# Shaping a minibinder against inosose dehydratase

The binder covered a surface made mostly of loops, with a few helix and strand residues among them, on inosose dehydratase from Halobacteria. Acidic side chains, an arginine and several aromatic rings lay close together there. All structures and outcomes here were computed, and none comes from a binding measurement.

The target sequence: MARTAIQLYTLRGIDQPLPDVLRAVGETSFDAVEFAHRVGDADLKAVVEALEETDLEVAAAHVGLDRLESEHEETTAFYAELGCTDLVVPWLDPSNFESEEAVGAVAERLNQTAAALDGRGFCLHYHNHDQEFVDCGDRTAVDELLERTDDSIGFEIDLGWANAAGGDPVDLFDRYGDRITHVHFADADSESMSCVELGEGDLDLDACVEAAHDASIEWHIYEHDEPTNPHESLLYGAQTLDSFR

The starting binder, 70 residues long: MYKKVSIKYGGRPYRLLYDDSISEEQAKKLAEIAAELVREYPDLSYHGQRAFEVKEVEELAEKAEKRKER

Structure prediction before any mutation:
Amino acid sequence: MARTAIQLYTLRGIDQPLPDVLRAVGETSFDAVEFAHRVGDADLKAVVEALEETDLEVAAAHVGLDRLESEHEETTAFYAELGCTDLVVPWLDPSNFESEEAVGAVAERLNQTAAALDGRGFCLHYHNHDQEFVDCGDRTAVDELLERTDDSIGFEIDLGWANAAGGDPVDLFDRYGDRITHVHFADADSESMSCVELGEGDLDLDACVEAAHDASIEWHIYEHDEPTNPHESLLYGAQTLDSFR
Amino acid sequence: MYKKVSIKYGGRPYRLLYDDSISEEQAKKLAEIAAELVREYPDLSYHGQRAFEVKEVEELAEKAEKRKER
Repeated sequence: MARTAIQLYTLRGIDQPLPDVLRAVGETSFDAVEFAHRVGDADLKAVVEALEETDLEVAAAHVGLDRLESEHEETTAFYAELGCTDLVVPWLDPSNFESEEAVGAVAERLNQTAAALDGRGFCLHYHNHDQEFVDCGDRTAVDELLERTDDSIGFEIDLGWANAAGGDPVDLFDRYGDRITHVHFADADSESMSCVELGEGDLDLDACVEAAHDASIEWHIYEHDEPTNPHESLLYGAQTLDSFR
Repeated sequence: MYKKVSIKYGGRPYRLLYDDSISEEQAKKLAEIAAELVREYPDLSYHGQRAFEVKEVEELAEKAEKRKER
């Protein structure tokens, strides 16, 4: 049975300190959180305390590739304090996906970073947006990237962005199910290329839920990049992902 | 509850989330400012950010100004 988490970027519009946001998550059915950018500026002791009080697990944390390359020792020490050993590169500039050569260079950077993290007991993952679904020779850039990265590097698939970009998330589960470690249940409107509430976009959500179950994906993570009411999204995300179990 | 406005910059949509404290015209200008800043300073935004609150644009502008002073 998959465990559920919320990507805390969803809640950035709640004007409260991160520990208080964690306590609010702890009152929902979410099993865990995924950290975003704000944890680096938070009171680490207070964050750890809130995690202990709520019994929330940490499914992963989003960390930029440059930081992992230049500061992996400090970064891994920081996330170890939070109980997190899964680090996700969440975004790379679109120029990295415009040719086989560019993708190869990024794949080499990811492979080297993964090796450094593995030596410290950490796993590296990559998270897509839309830029990975451009054509890259005979296949898409995401296909090229997954073929050129080491098998130990996980894939955190963002369903909404993959679908809106013209990809087929179900096909990705079929072809790369043993590489997919985390699923972002997020939705987008493919016409406007905007994040929308899960279930309100173009995503065939029922098919994606079935595919994620068939692949036995451990982590189901709710995200909405631009909620107009983040408190409502918190409650909706918890209830919705709980209904998928 | 926020309102949203969308603009295009460099072929890509950017959105501003705002309330009644500013006009739609002001919100569009802030979205343009945010889009310019994240394209000029891509490492200062989160995940290639495409949707911003007013406070986030202010924070981004402050970080960009400090970058110029270094």

Each step made one or more replacements in the template, meaning the best design up to that point, and was compared with it.

## Step 1: R15N

Binder R15, in the second strand, hydrogen-bonded to target S194, formed a salt bridge with target E226 and packed against both. Replacing it with asparagine was predicted to strengthen binding, and this variant became the template.

N15 hydrogen-bonded to the same target residues and still lay against E226. Binder P13 gained contact with target M193, while binder K4 lost its hydrogen bond and packing there at E226, along with its packing on target T228. A short polar side chain apparently served this spot without a charge.

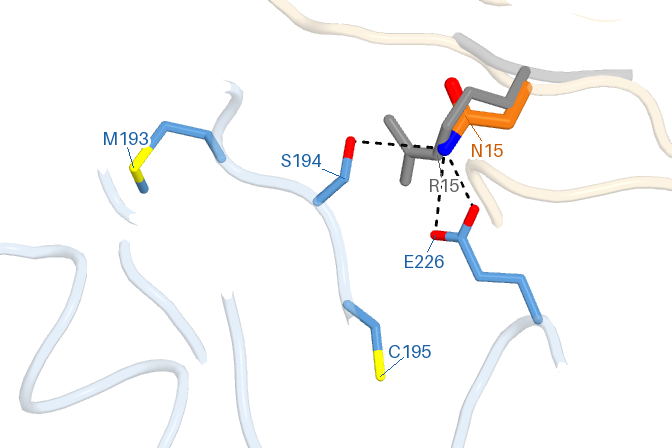
R15N near target M193, S194 and E226, with the old side chain gray, the new one orange and target residues blue. Dashes in these pictures mark polar contacts in a single prediction; a bond that most other predictions lack is treated as absent in the text.

## Step 2: R12Y, Y46F and R50I

Binder R12, in the second strand, and R50, in a loop, each formed a salt bridge with target D130. The binder's loop residue Y46 rested on target Y9 and H37. Predicted affinity was far lower with these replacements.

The variant could not be placed reliably on the target. Removing both positive partners of D130 may have mattered, but the lost tyrosine hydroxyl could also have contributed.

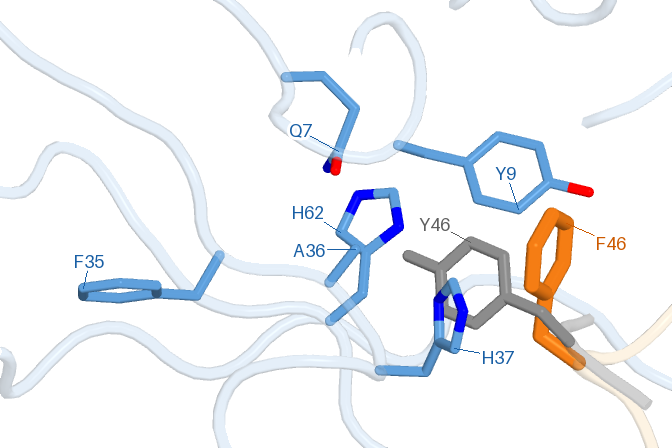
Y46F beside target Y9, A36, H37 and H62.

## Step 3: E53L

Binder E53, in the third strand, only grazed target G13. Leucine here was expected to enhance affinity greatly, and it was carried forward.

L53 packed against target R12 and G13. Binder Y2 also gained a hydrogen bond to the G13 backbone and packing against target G13 and P230. Arginine has a long hydrocarbon stem and glycine leaves its backbone exposed, so this loop probably offered a good resting place for a nonpolar side chain.

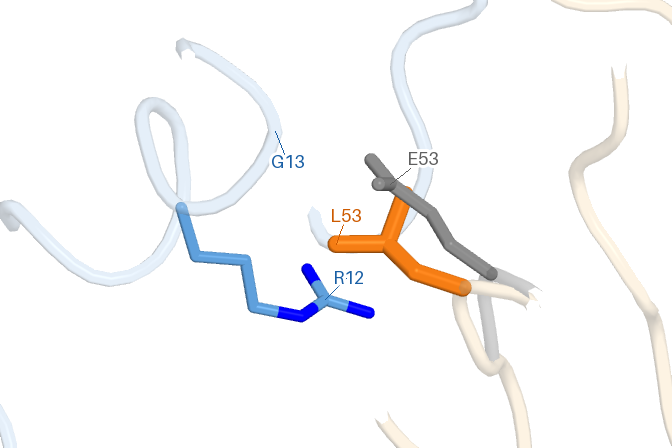
E53L beside target R12 and G13.

## Step 4: Y2L

Binder Y2, in the N-terminal loop, lay against target G13, T228 and P230. It hydrogen-bonded to the G13 backbone, and its own backbone paired with that of T228. The leucine variant was predicted to bind far worse.

No dependable bound arrangement emerged. In this particular template, leucine may have covered too little of the surface that the ring had spanned.

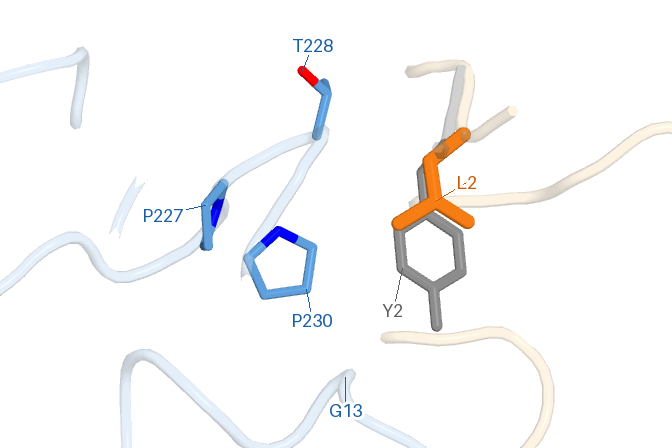
Y2L near target G13, T228 and P230.

## Step 5: L17N

In the binder's second strand, L17 packed against target E226. Asparagine was predicted to weaken binding sharply.

The binder's position became uncertain. Glutamate has nonpolar carbons behind its charged tip, and leucine probably covered them better than a polar amide could.

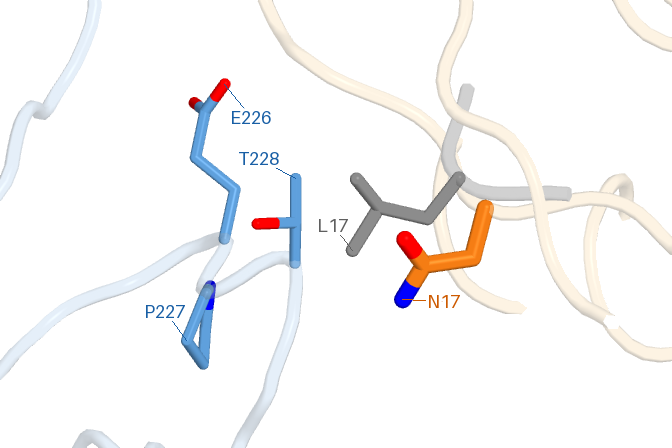
L17N near target E226, P227 and T228.

## Step 6: V38A

Binder V38, in the first helix, had no lasting contact with the target. With alanine, predicted affinity was about the same, and the template kept valine.

A38 also stayed clear of the target, which likely explains the indifference.

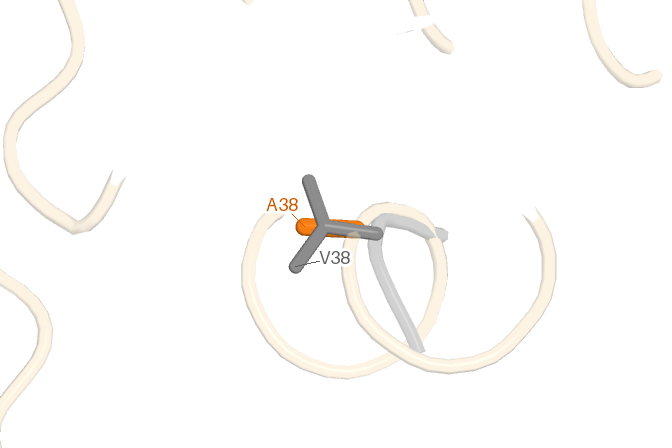
V38A, with no target residue close enough to be drawn.

## Step 7: M1F, L17D and E56L

Binder M1 touched target N229, and L17 lay on target E226. Binder E56, in the second helix, packed against target R12 and formed salt bridges with target R12 and R38. Together, the replacements were expected to reduce affinity greatly.

There was no trustworthy complex to inspect. Placing an acid beside E226 and removing one from the arginines were both plausible costs, though neither was isolated here.

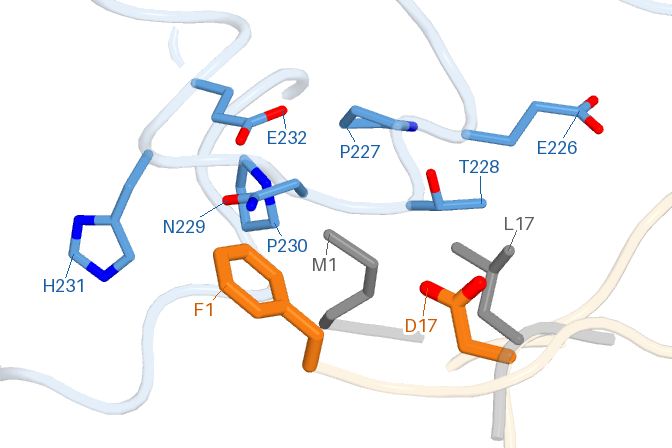
M1F and L17D along the target stretch from E226 to E232.

## Step 8: Y2F

The ring of binder Y2 contacted target G13, T228 and P230, and the residue hydrogen-bonded to the backbones of G13 and T228. Phenylalanine left predicted binding essentially unchanged, so tyrosine stayed.

F2 kept the packing and the backbone bond to T228, losing the hydrogen bond to G13. The hydroxyl therefore seemed dispensable.

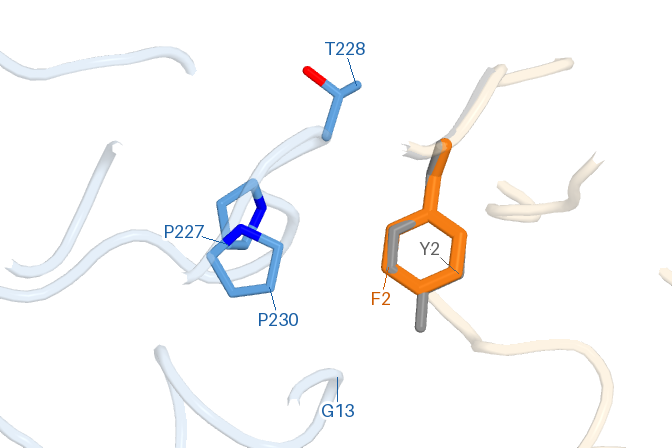
Y2F near target G13, T228 and P230.

## Step 9: L17G

This replacement removed the binder side chain that rested on target E226. Predicted affinity fell steeply.

The variant found no convincing placement. As with asparagine, the loss of nonpolar cover was a likely cause, and glycine may also have loosened the strand.

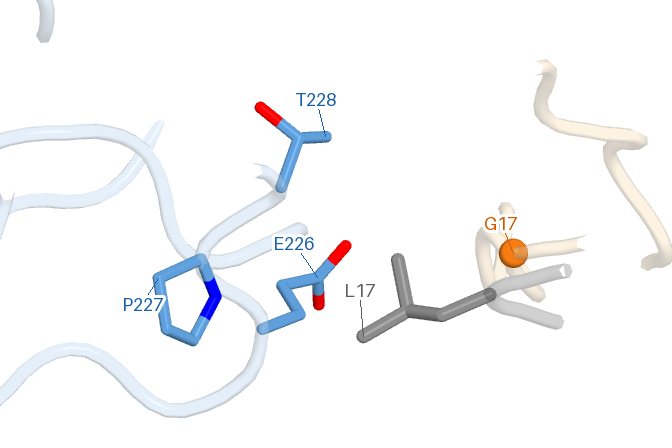
L17G near target E226, P227 and T228.

## Step 10: Y2W, N15Y and E56R

Binder Y2 lay on target G13, T228 and P230, N15 hydrogen-bonded to target S194 and E226, and E56 paired with target R12 and R38. The combination was predicted to bind much worse.

How it would sit on the target was unresolved. The larger rings may have crowded the interface, or R56 may have been repelled by the target's arginines.

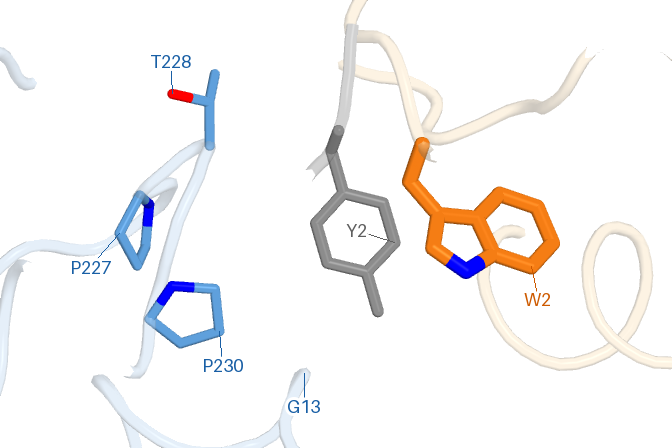
Y2W near target G13, T228 and P230.

## Step 11: M1K, Y2W and F52S

Binder M1 touched target N229, Y2 spanned target G13, T228 and P230, and F52, in the third strand, brushed target R12. These replacements were predicted to weaken binding severely.

No reliable contacts could be read. Tryptophan at position 2 was shared with the previous step, but it was never tried alone, and losing F52 could have disturbed the binder's own packing.

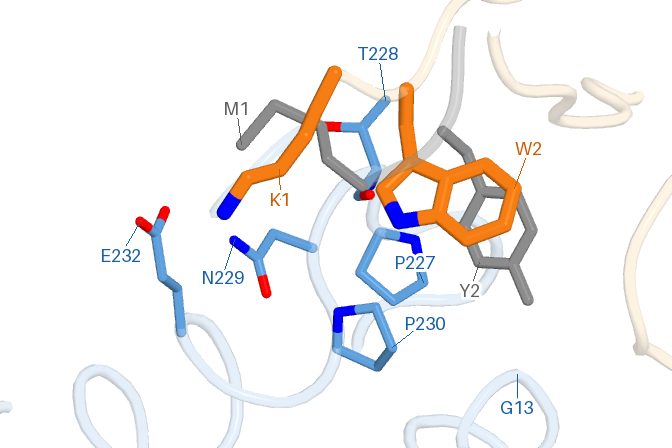
Y2W and M1K near target G13, T228, N229 and P230.

## Step 12: L53Q

Binder L53 packed against target R12 and G13. With glutamine, predicted affinity was lower.

Q53 made only a glancing contact with G13, as glutamate had. Binder Y2 stopped packing on G13, and binder R50 lost its salt bridge to target D130. Since a neutral polar residue also fell short, leucine's advantage probably came from nonpolar packing, beyond simply removing a charge.

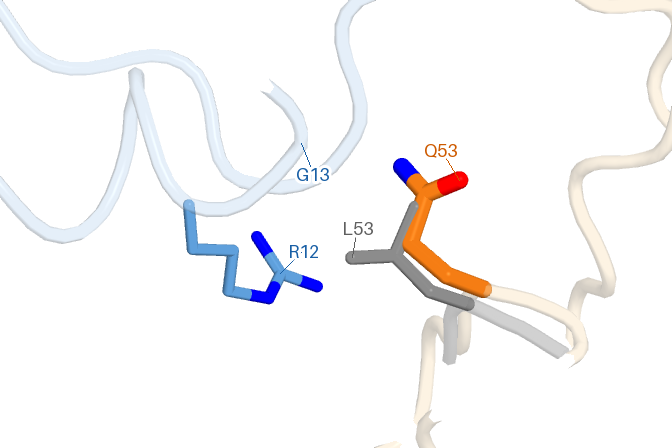
L53Q beside target R12 and G13.

## Step 13: Q49M

The binder's loop residue Q49 hydrogen-bonded to target Y9. Methionine was expected to reduce affinity by a large margin.

M49 found no stable partner, the binder shifted, and its P13 lost contact with target M193. Methionine is similar in length but lacks the amide, suggesting that the hydrogen bond helped position the binder.

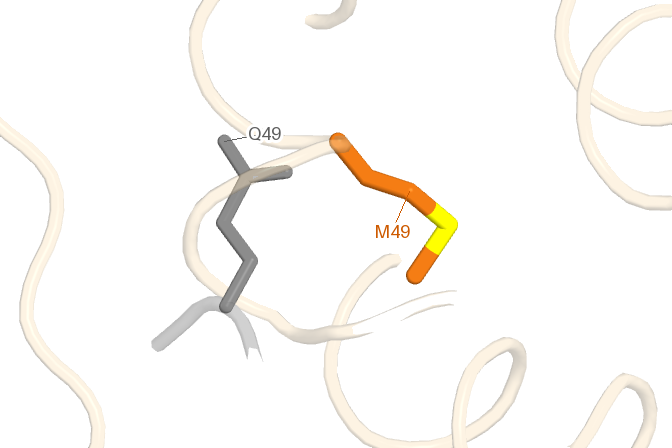
Q49M, with no target residue close enough to be drawn.

## Step 14: F52W, K55M and E56Q

Binder F52 lightly touched target R12, and K55, in the second helix, skimmed target R12 and D15. Binder E56 formed salt bridges with target R12 and R38. Predicted affinity was much lower for this variant.

Its binding geometry was uncertain. Neutralizing E56 may have been costly, although its effect could not be separated from the other replacements.

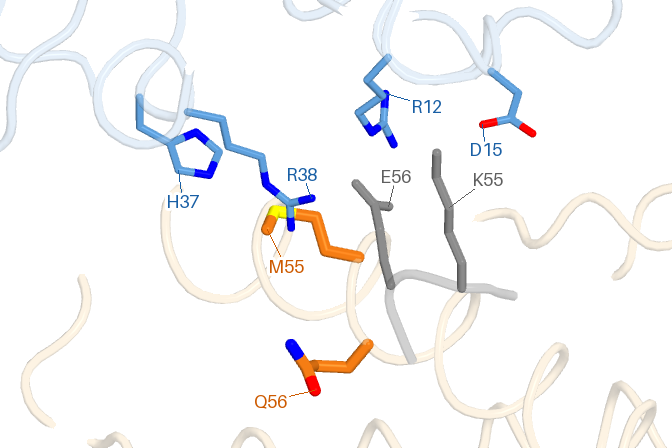
E56Q and K55M near target R12, D15 and R38.

## Step 15: Y2T, Q49K and A51D

Binder Y2 rested on target G13, T228 and P230, and Q49 hydrogen-bonded to target Y9. Binder A51, in the third strand, packed on target E226 and hydrogen-bonded through its backbone to target R12. The variant was predicted to bind far worse.

It yielded no credible docked structure. Aspartate next to E226 could have caused repulsion, but the lost ring and amide were also candidates.

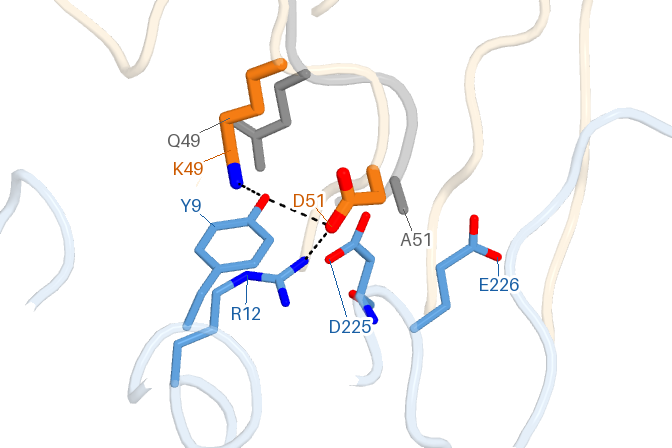
A51D and Q49K near target Y9, R12, D225 and E226.

## Step 16: Y2L, N15R and R50E

Binder Y2 contacted target G13, T228 and P230, N15 hydrogen-bonded to target S194 and E226, and R50 formed a salt bridge with target D130. This set was predicted to strengthen binding, and all three replacements entered the template.

L2 kept the packing and backbone bond at T228. R15 hydrogen-bonded to and packed on S194 and restored its salt bridge with E226, while E50 made no persistent target contact.

The contacts did not explain the gain. Y2L alone had been very unfavorable, and asparagine had earlier outperformed arginine at position 15, so these preferences seemed to depend on the rest of the binder. R50E was never tried alone and cannot be given the credit.

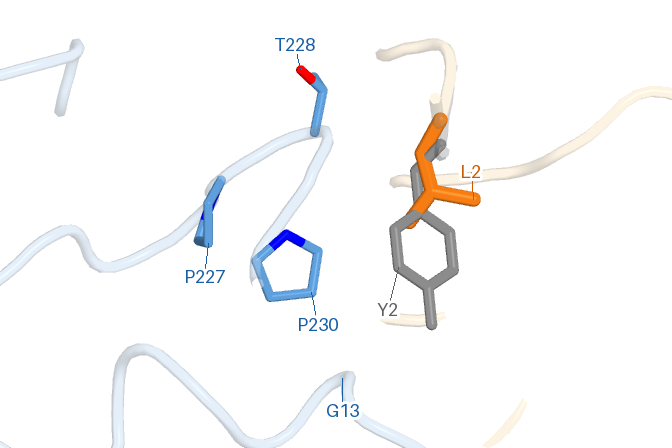
Y2L near target G13, P227, T228 and P230.

## Step 17: M1T

Binder M1 now rested on target T228. Threonine was expected to leave affinity about the same, and methionine was retained.

T1 touched T228 too, suggesting that this terminal contact did not require a long side chain.

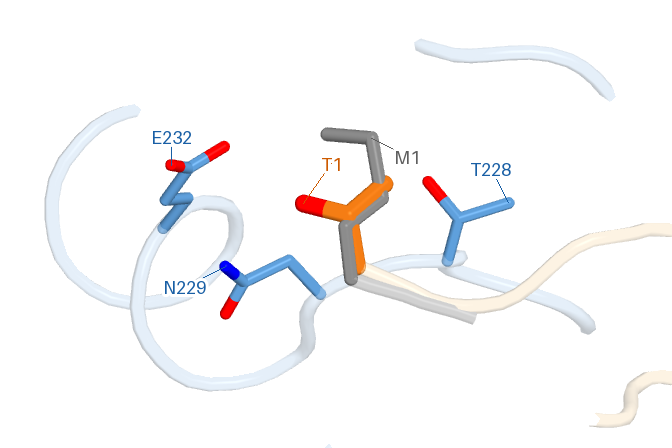
M1T near target T228, N229 and E232.

## Step 18: E56M

Binder E56 packed against target R12 and formed a salt bridge with it. Methionine was predicted to weaken binding drastically.

The binder no longer had a well-defined position. This lone replacement pointed to a need for the negative charge, consistent with the combinations that had put leucine, arginine or glutamine here.

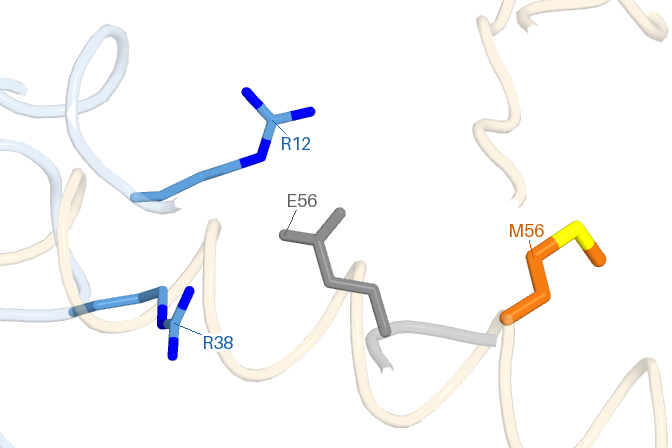
E56M near target R12 and R38.

## What the target wants from a binder

The best design came from step 16 and differed from the start by Y2L, R50E and E53L. It was predicted to bind far better than the starting binder, with a confidently modelled interface.

Its sequence: MLKKVSIKYGGRPYRLLYDDSISEEQAKKLAEIAAELVREYPDLSYHGQEAFLVKEVEELAEKAEKRKER

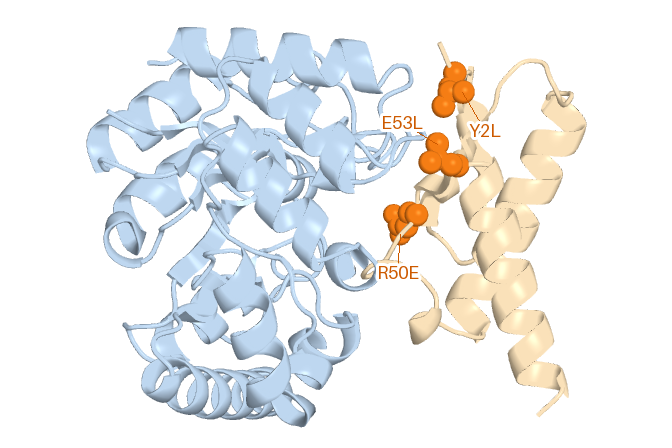
The final complex, with the target pale blue, the binder pale orange and the side chains that differ from the start as orange spheres.

Around target R12, the predictions favored an acid at binder position 56 and nonpolar leucine at 53. At target E226 they favored leucine at binder position 17, with either asparagine or arginine at 15 reaching both E226 and S194, depending on context. Opposite target Y9, they favored hydrogen-bonding glutamine at binder position 49.

Binder position 2 kept its backbone bond to target T228 with tyrosine, phenylalanine or leucine, though leucine was tolerated only alongside N15R and R50E. Other final contacts were never tested singly: binder K4 and A51 with target E226, binder R12 with target D130, P13 with target M193, Y46 with target Y9, A36, H37 and H62, and H47 with target P90 and W91.

The predictions argued against removing the charge at binder position 56, putting asparagine or glycine at 17, making 53 polar, or exchanging the amide at 49 for a nonpolar side chain.